Mutations in a minibinder against an HD domain-containing protein

The target is an HD domain-containing protein from Pseudomonadota.

Target sequence: MKHIRHAFLDELAERFASFGAEPYGESVSQAEHALQCATLAERAGCADSLVIAALLHDIGHLYENPGEIESRDLRHEEVGAHLLRRMLPESVWQPVLLHVAAKRYLCAVDPAYHAGLSPASRHSLALQGGPFDERAAMAFLKAPYAEDAITLRRLDDLGKDPAMRTPELSHFFPALERLLRVDPHQARLRPAS

Starting binder sequence: MIEELEEILEELQEIQRGYKKMIKEFSKAGEAMSPEGEEVAQLYLAVSDAIFNTSKLIKRLKQ

The predicted pose of the binder on its target:
Amino acid sequence: MKHIRHAFLDELAERFASFGAEPYGESVSQAEHALQCATLAERAGCADSLVIAALLHDIGHLYENPGEIESRDLRHEEVGAHLLRRMLPESVWQPVLLHVAAKRYLCAVDPAYHAGLSPASRHSLALQGGPFDERAAMAFLKAPYAEDAITLRRLDDLGKDPAMRTPELSHFFPALERLLRVDPHQARLRPAS
Amino acid sequence: MIEELEEILEELQEIQRGYKKMIKEFSKAGEAMSPEGEEVAQLYLAVSDAIFNTSKLIKRLKQ
Repeated sequence: MKHIRHAFLDELAERFASFGAEPYGESVSQAEHALQCATLAERAGCADSLVIAALLHDIGHLYENPGEIESRDLRHEEVGAHLLRRMLPESVWQPVLLHVAAKRYLCAVDPAYHAGLSPASRHSLALQGGPFDERAAMAFLKAPYAEDAITLRRLDDLGKDPAMRTPELSHFFPALERLLRVDPHQARLRPAS
Repeated sequence: MIEELEEILEELQEIQRGYKKMIKEFSKAGEAMSPEGEEVAQLYLAVSDAIFNTSKLIKRLKQ
């Protein structure tokens, strides 16, 4: 029953060690970015599900070829959500799925946010379809986890500090293990006594 | 046998790019989270696992 969750933790640690050293922009590694976002979510008092969503929001990049991470694959949030939805609740994978849409939303409703985007983020925004129009922004807010996705996006933007110290990945494993116990496959397997 | 594994790795990477193209097509159609979109994403992830493990074996054998 716990073997799938333990295997995921081992694979996560292994991928962070192997591919997590790839650059995230010019300031930090992919692993550093993930740890910073999760740490900022903890410091903000976010629920464990959003802390873990922040930790894992870019996990789709860890499944790309190393030389291709720099291309800013526009579908990493969809790949990440598909990976996570097999083992984690909607409160984790929905904010991950929506965090790119949250950027488009913030650009539509917050002119200071849009003006403050880095050149790389402005370029990827254009490839993603630009800021939402009014209808799309209203539709985004109707998604069940839109507010969490907005919070996640703001943390994502802050997780670029080369001076920030964070815990190791293993610090987040107790919260992740608690969330992994909501496995749909466990609902179909009757526990021994 | 390193040369054979490197050839296999290149073939896997080409297959992975093919599934990624299909993921993008489903996403553009608004079907990223459909059953078929899910199936293609899971194939992409499975090939990604094979790539990762093949790369590890090559590194170990070069040591």

All structures and effects on binding are computed rather than measured, and the predictions may be mistaken.

1. The first step, M33Q, gives a lower predicted affinity than the starting design. Met33 lies in the loop between the binder's two helices and rests against the target's His82, Arg85 and Leu97. Glutamine trades these contacts for a hydrogen bond to Arg85. Its polar amide is probably a poor substitute for methionine on this partly hydrophobic surface, and the starting design remains the baseline.

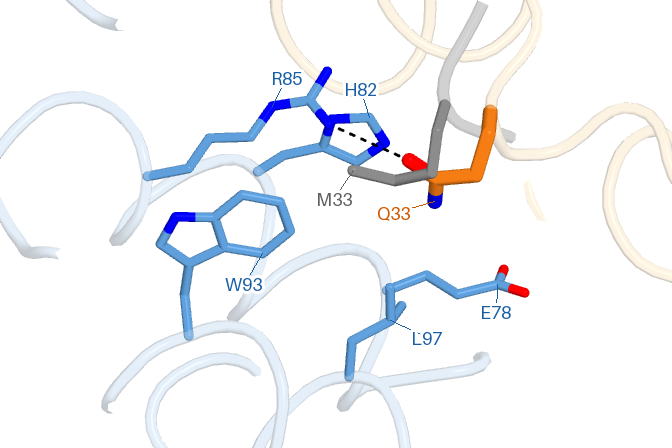
M33Q near the target's His82, Arg85 and Leu97, with the old side chain in gray, the new one in orange and target residues in blue. Only one of the repeated predictions is pictured each time, with dashes for its possible hydrogen bonds; the text goes by what most predictions agree on, which may be fewer bonds.

2. With Q16F, in helix 1, predicted affinity is higher. The binder's Gln16 forms hydrogen bonds with the target's Asn65 and the backbone of Tyr63, whereas phenylalanine lies against Glu64 and Asn65. Nearby, binder Gln13 gains a hydrogen bond to target Asn65, and binder Arg17 loses its salt bridge to target Glu68. Covering this target loop with a ring may be worth more than polar bonds for which water competes. Q16F enters the baseline.

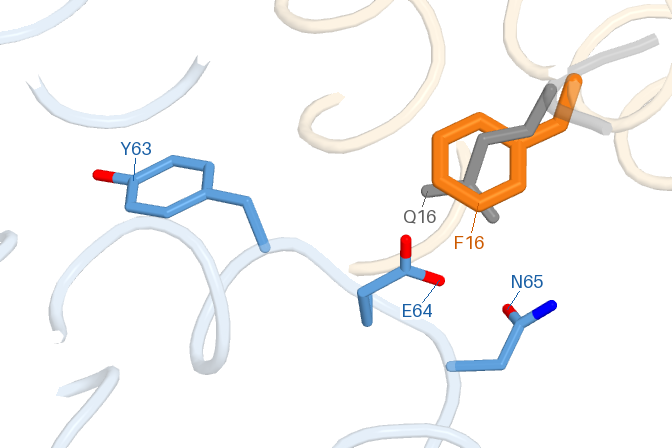
Q16F beside the target's Tyr63, Glu64 and Asn65.

3. Predicted affinity is lower after S48E, in helix 2. The binder's Ser48 touches target Tyr63 and hydrogen-bonds to its backbone and to target Arg15. Glutamate makes a salt bridge with Arg15 but gives up the backbone bond. Contacts also shift along helix 1, where binder Lys20 parts from target Glu68 and binder Ser27 from target Arg75. The site seems to suit a small hydroxyl better than a longer, charged group, so serine stays.

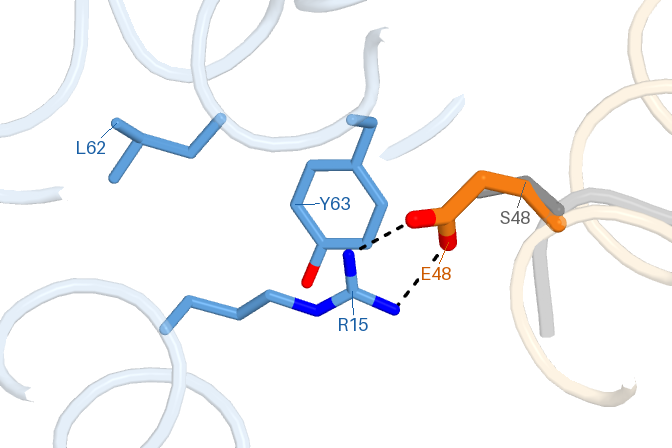
S48E with the target's Arg15, Leu62 and Tyr63.

4. The mutation S27W, in helix 1, leaves predicted affinity much lower. The binder's Ser27 hydrogen-bonds to the target's Arg75 and Glu78. Tryptophan lies against both and still bonds to Glu78, but the bond to Arg75 disappears, as does the contact of binder Ile23 with target Val79. A bulky indole may disturb the close approach that serine allows. The baseline is unchanged.

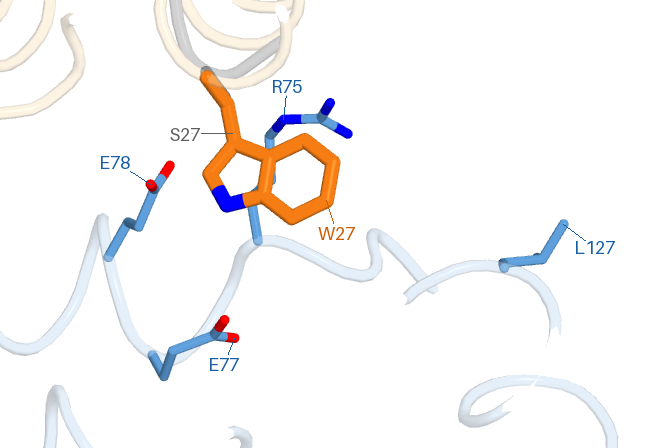
S27W among target residues including Arg75 and Glu78.

5. For E38D, in helix 2, predicted affinity is about the same. The binder's Glu38 touches the target's His82 and forms a salt bridge with Arg85. The shorter aspartate preserves both interactions and adds a hydrogen bond to His82 and a salt bridge to target Arg86, while binder Gln42 loses its own bond to Arg86. Either acid appears to serve this basic patch, with gains and losses perhaps cancelling. The baseline keeps glutamate.

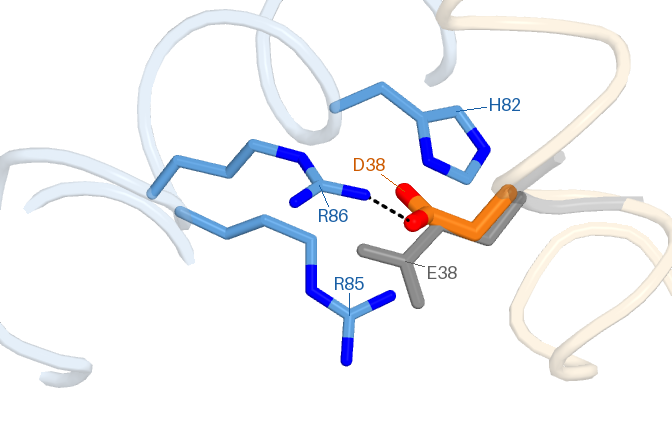
E38D next to the target's His82, Arg85 and Arg86.

6. S27V results in a far lower predicted affinity. Where the binder's serine bonds to the target's Arg75 and Glu78, the valine variant cannot be placed reliably on the target, so there are no new contacts to interpret. Valine lacks the hydroxyl and branches close to the backbone, and either feature could be unfavorable at this polar site. The mutation is discarded.

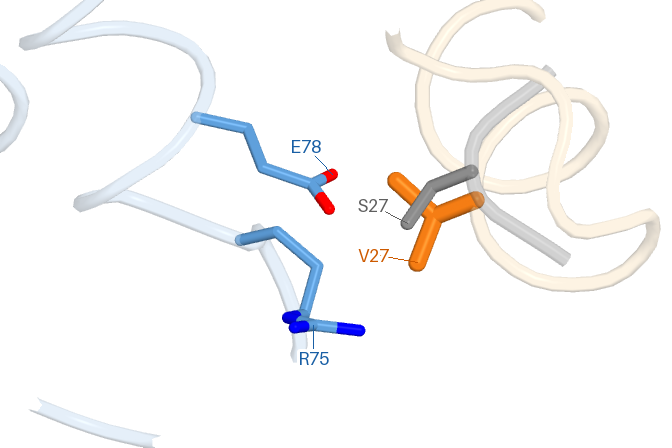
S27V with the target's Arg75 and Glu78.

7. With A41Y, in helix 2, predicted affinity is much higher. The binder's Ala41 reaches only His82 of the target. Tyrosine extends across Glu78, Val79 and His82 and hydrogen-bonds to Glu78. Binder Leu45 also comes against His82, although binder Ser27 loses its bond to target Arg75. The ring plausibly fills space that alanine leaves empty while offering a polar group to the neighboring acid. The baseline now carries Q16F+A41Y.

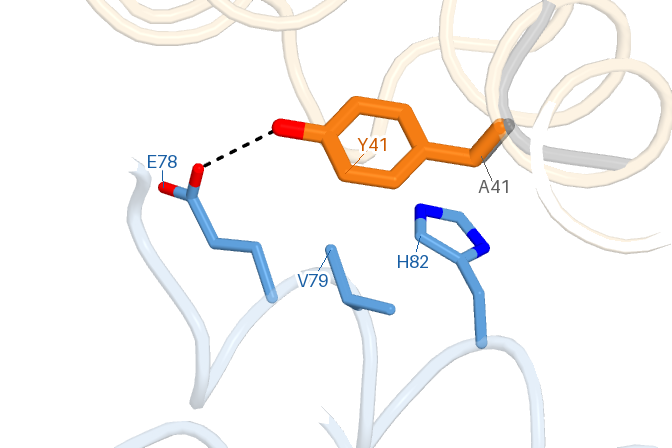
A41Y alongside the target's Glu78, Val79 and His82.

8. At the same position, Y41H gives a lower predicted affinity than the new baseline. Histidine still meets the target's Val79 and His82, but it neither touches Glu78 nor bonds to it. This suggests that part of tyrosine's value lies in its reach to Glu78, which the smaller ring does not match. The binder retains Tyr41.

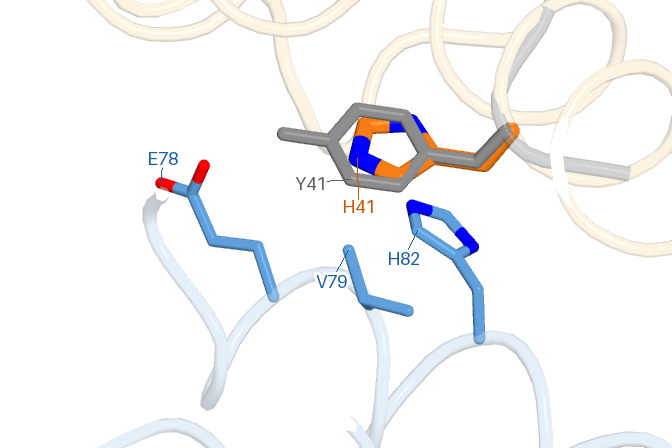
Y41H with the target's Glu78, Val79 and His82.

9. Predicted affinity is far lower for E38R. In the baseline, the binder's Glu38 sits against target His82 and pairs with target Arg85. The arginine variant yields no dependable model of the complex. A likely cause is the charge reversal, which would remove the salt bridge and bring a positive group toward the target's Arg85 and Arg86. The mutation is not kept.

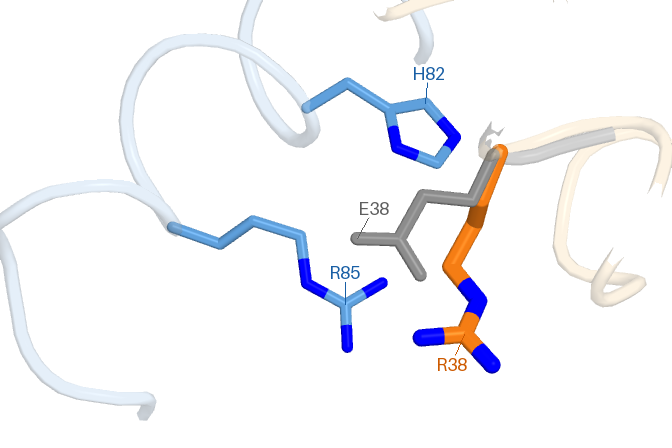
E38R overlaid on the baseline pose, near the target's His82 and Arg85.

10. Y44R, in helix 2, makes predicted affinity much lower. The binder's Tyr44 hydrogen-bonds to target Glu64 and leans on target Val79. Arginine still touches Val79, and it forms salt bridges with the target's Glu64 and Asp73 and a bond to the Tyr63 backbone. Meanwhile, binder Ile23 and Lys24 lose contact with target Leu74. The added charge pairs may fail to repay the loss of a rigid ring and of this neighboring packing. Tyr44 stays in the baseline.

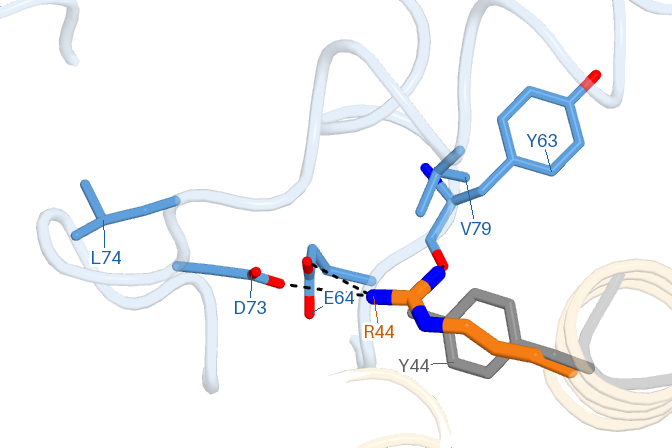
Y44R amid the target's Tyr63, Glu64, Asp73, Leu74 and Val79.

11. With E38K, predicted affinity is far lower. No trustworthy bound arrangement emerges once lysine replaces the binder glutamate that pairs with target Arg85. Since aspartate is tolerated here and both basic residues are heavily penalized, negative charge appears to matter more than exact side-chain length. Glu38 is retained.

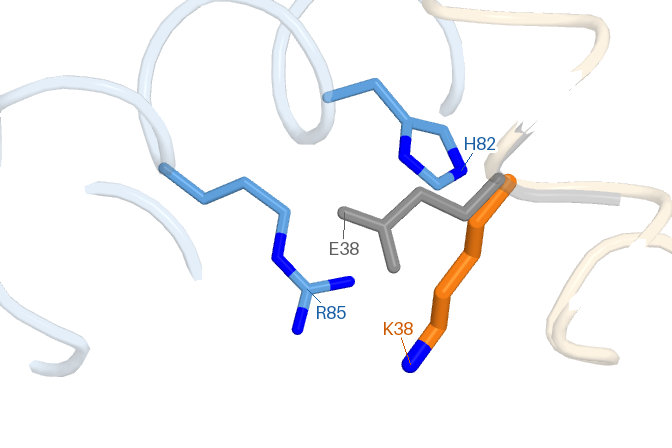
E38K superimposed on the baseline pose, with the target's His82 and Arg85.

12. The loop mutation A32K gives a much lower predicted affinity. The binder's Ala32 rests against target Glu78, and its backbone hydrogen-bonds to target His82. Although lysine might be expected to pair with Glu78, the variant's position on the target is uncertain. There may be too little room for a long side chain where the loop comes so close. Alanine remains.

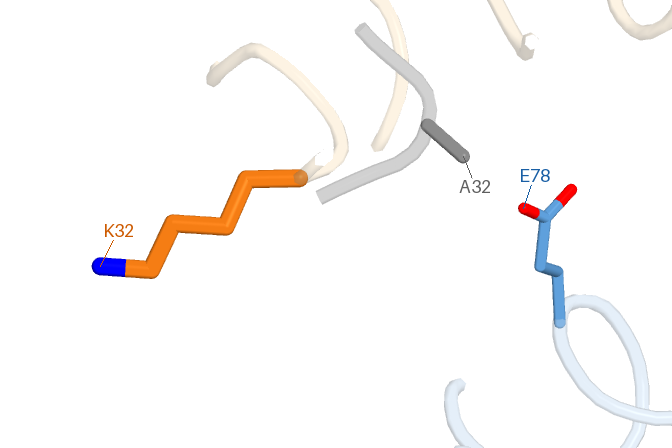
A32K placed on the baseline pose, beside the target's Glu78.

13. Predicted affinity is also far lower with A32R. The complex again cannot be modelled with confidence, so the fate of alanine's contacts with the target's Glu78 and His82 is unknown. Both replacements at binder position 32 are long and positive, which leaves the effects of size and charge unseparated. The baseline stands.

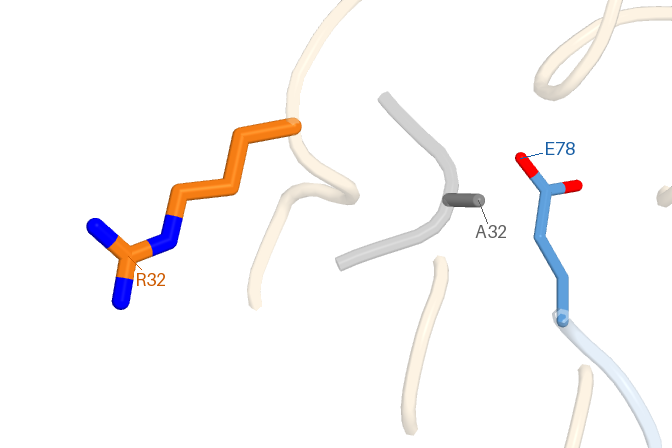
A32R overlaid on the baseline pose, with the target's Glu78.

14. K56P, late in helix 2, leads to a much lower predicted affinity. The binder's Lys56 forms a salt bridge with target Glu14, while the proline variant has no reliable docked structure. Proline removes the charge and also lacks the backbone amide hydrogen that a helix uses. The penalty could therefore reflect a distorted helix as much as a missing salt bridge. Lys56 is kept.

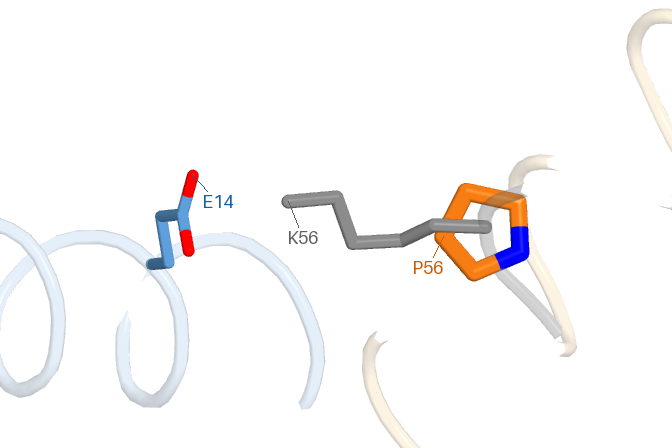
K56P mapped onto the baseline pose, near the target's Glu14.

15. For L45Y, in helix 2, predicted affinity is much lower. The binder's Leu45 nestles among the target's Tyr63, His82 and Leu83. Tyrosine keeps Tyr63 and Leu83 but exchanges His82 for Val79, to whose backbone it bonds. Binder Tyr41 loses its hydrogen bond to target Glu78, and binder Met33 separates from target Trp93. The larger ring seems to fit only at the expense of surrounding interactions, and it is not adopted.

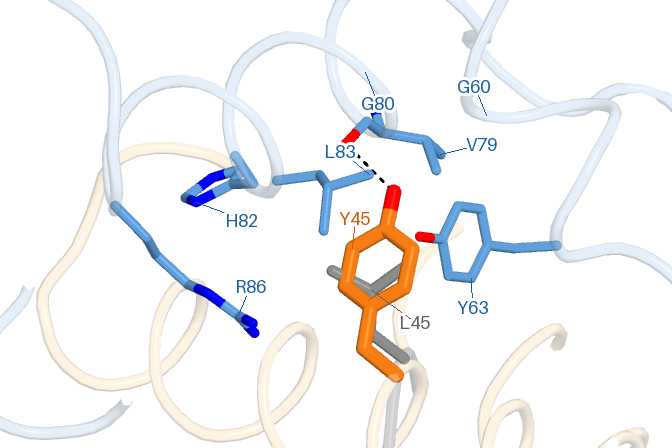
L45Y surrounded by target residues including Tyr63, Val79, His82 and Leu83.

16. L45V leaves predicted affinity lower than the baseline's. Valine still touches the target's Tyr63 but falls short of His82 and Leu83. Together with the previous step, this points to a hydrophobic site of fairly specific size, which valine underfills and tyrosine crowds. The binder keeps Leu45.

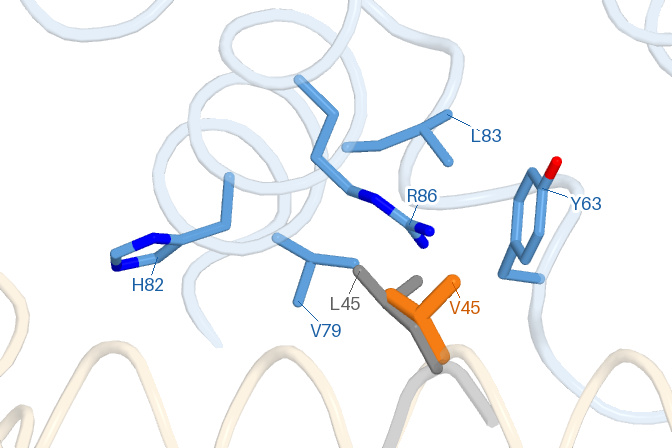
L45V with target residues including Tyr63, His82 and Leu83.

17. After S27Y, predicted affinity is far lower. In the current baseline, the binder's Ser27 hydrogen-bonds to target Glu78. Tyrosine instead lies along target Arg75 and bonds to the backbone of target Asp73, while binder Lys24 comes away from target Leu74. Every replacement tried here is larger than serine and fares poorly, even when it makes a hydrogen bond, so small size is probably important. Serine is retained.

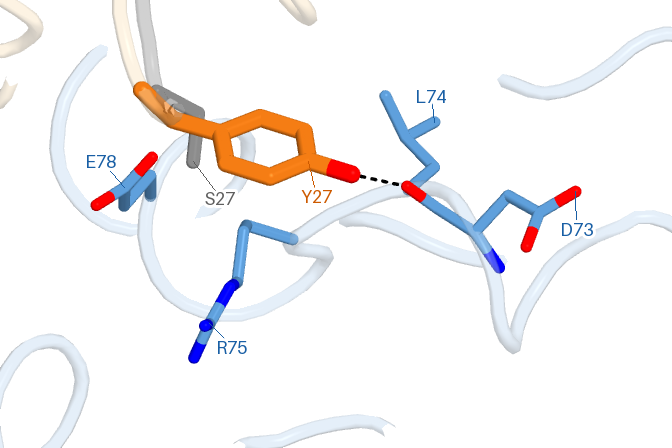
S27Y near the target's Asp73, Leu74, Arg75 and Glu78.

18. The mutation K24I, in helix 1, gives a lower predicted affinity. The binder's Lys24 forms a salt bridge with target Asp73 and lies against target Leu74. Isoleucine only grazes Leu74 and Arg75, and binder Lys20 also loses its salt bridge to target Glu68. Lysine likely suits this loop because it offers a hydrocarbon stem to the leucine and a positive tip to the aspartate. The mutation is dropped.

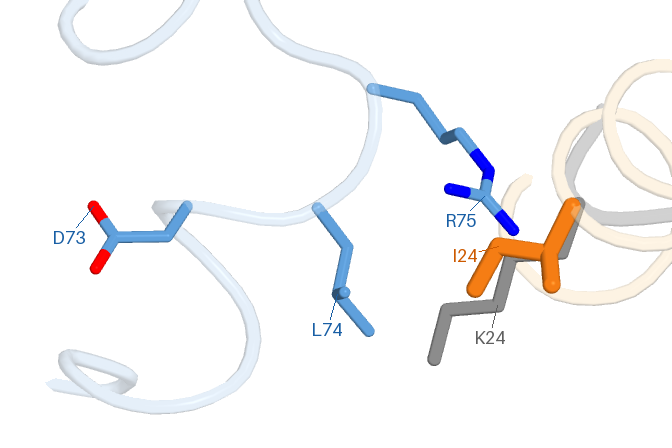
K24I beside the target's Asp73, Leu74 and Arg75.

The best design overall is Q16F+A41Y, which has a much higher predicted affinity than the starting design and a confidently modelled interface.

Final binder sequence: MIEELEEILEELQEIFRGYKKMIKEFSKAGEAMSPEGEEVYQLYLAVSDAIFNTSKLIKRLKQ

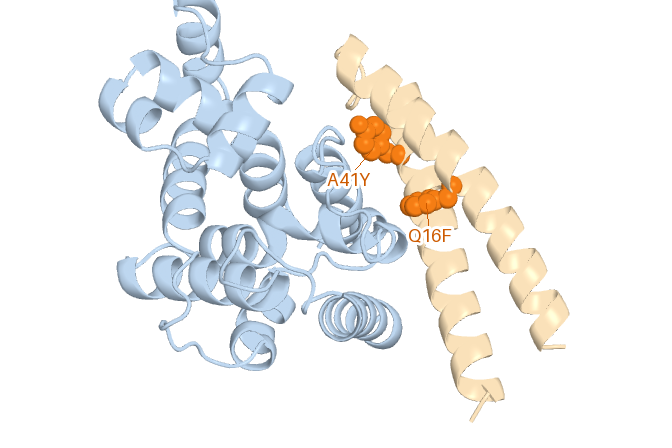
The whole final complex, with the target in pale blue, the binder in pale orange and the Q16F+A41Y side chains as orange spheres.

The predictions favor a binder that covers the target's Glu78, Val79, His82 and Leu83, together with nearby Tyr63, using side chains of well-matched size. On the binder, this means tyrosine at 41 to reach target Glu78, tyrosine at 44, leucine at 45, and methionine at 33 against the target's His82, Trp93 and Leu97. Phenylalanine is preferred to glutamine at binder position 16, although it is not among the final model's interface contacts and the reason for its benefit is uncertain.

Around this center, the predictions favor complementary charges: an acid at binder position 38 facing target Arg85, lysine at 24 facing target Asp73 and, on weaker evidence, lysine at 56 facing target Glu14. They also favor keeping the binder's Ser27, Ala32 and Ser48 small. They weigh against positive residues at 32, 38 and 44, larger side chains at 27, glutamine at 33, tyrosine or valine at 45, glutamate at 48 and proline at 56. On this surface, an added hydrogen bond or salt bridge does not by itself raise predicted affinity, particularly when existing contacts are lost in exchange.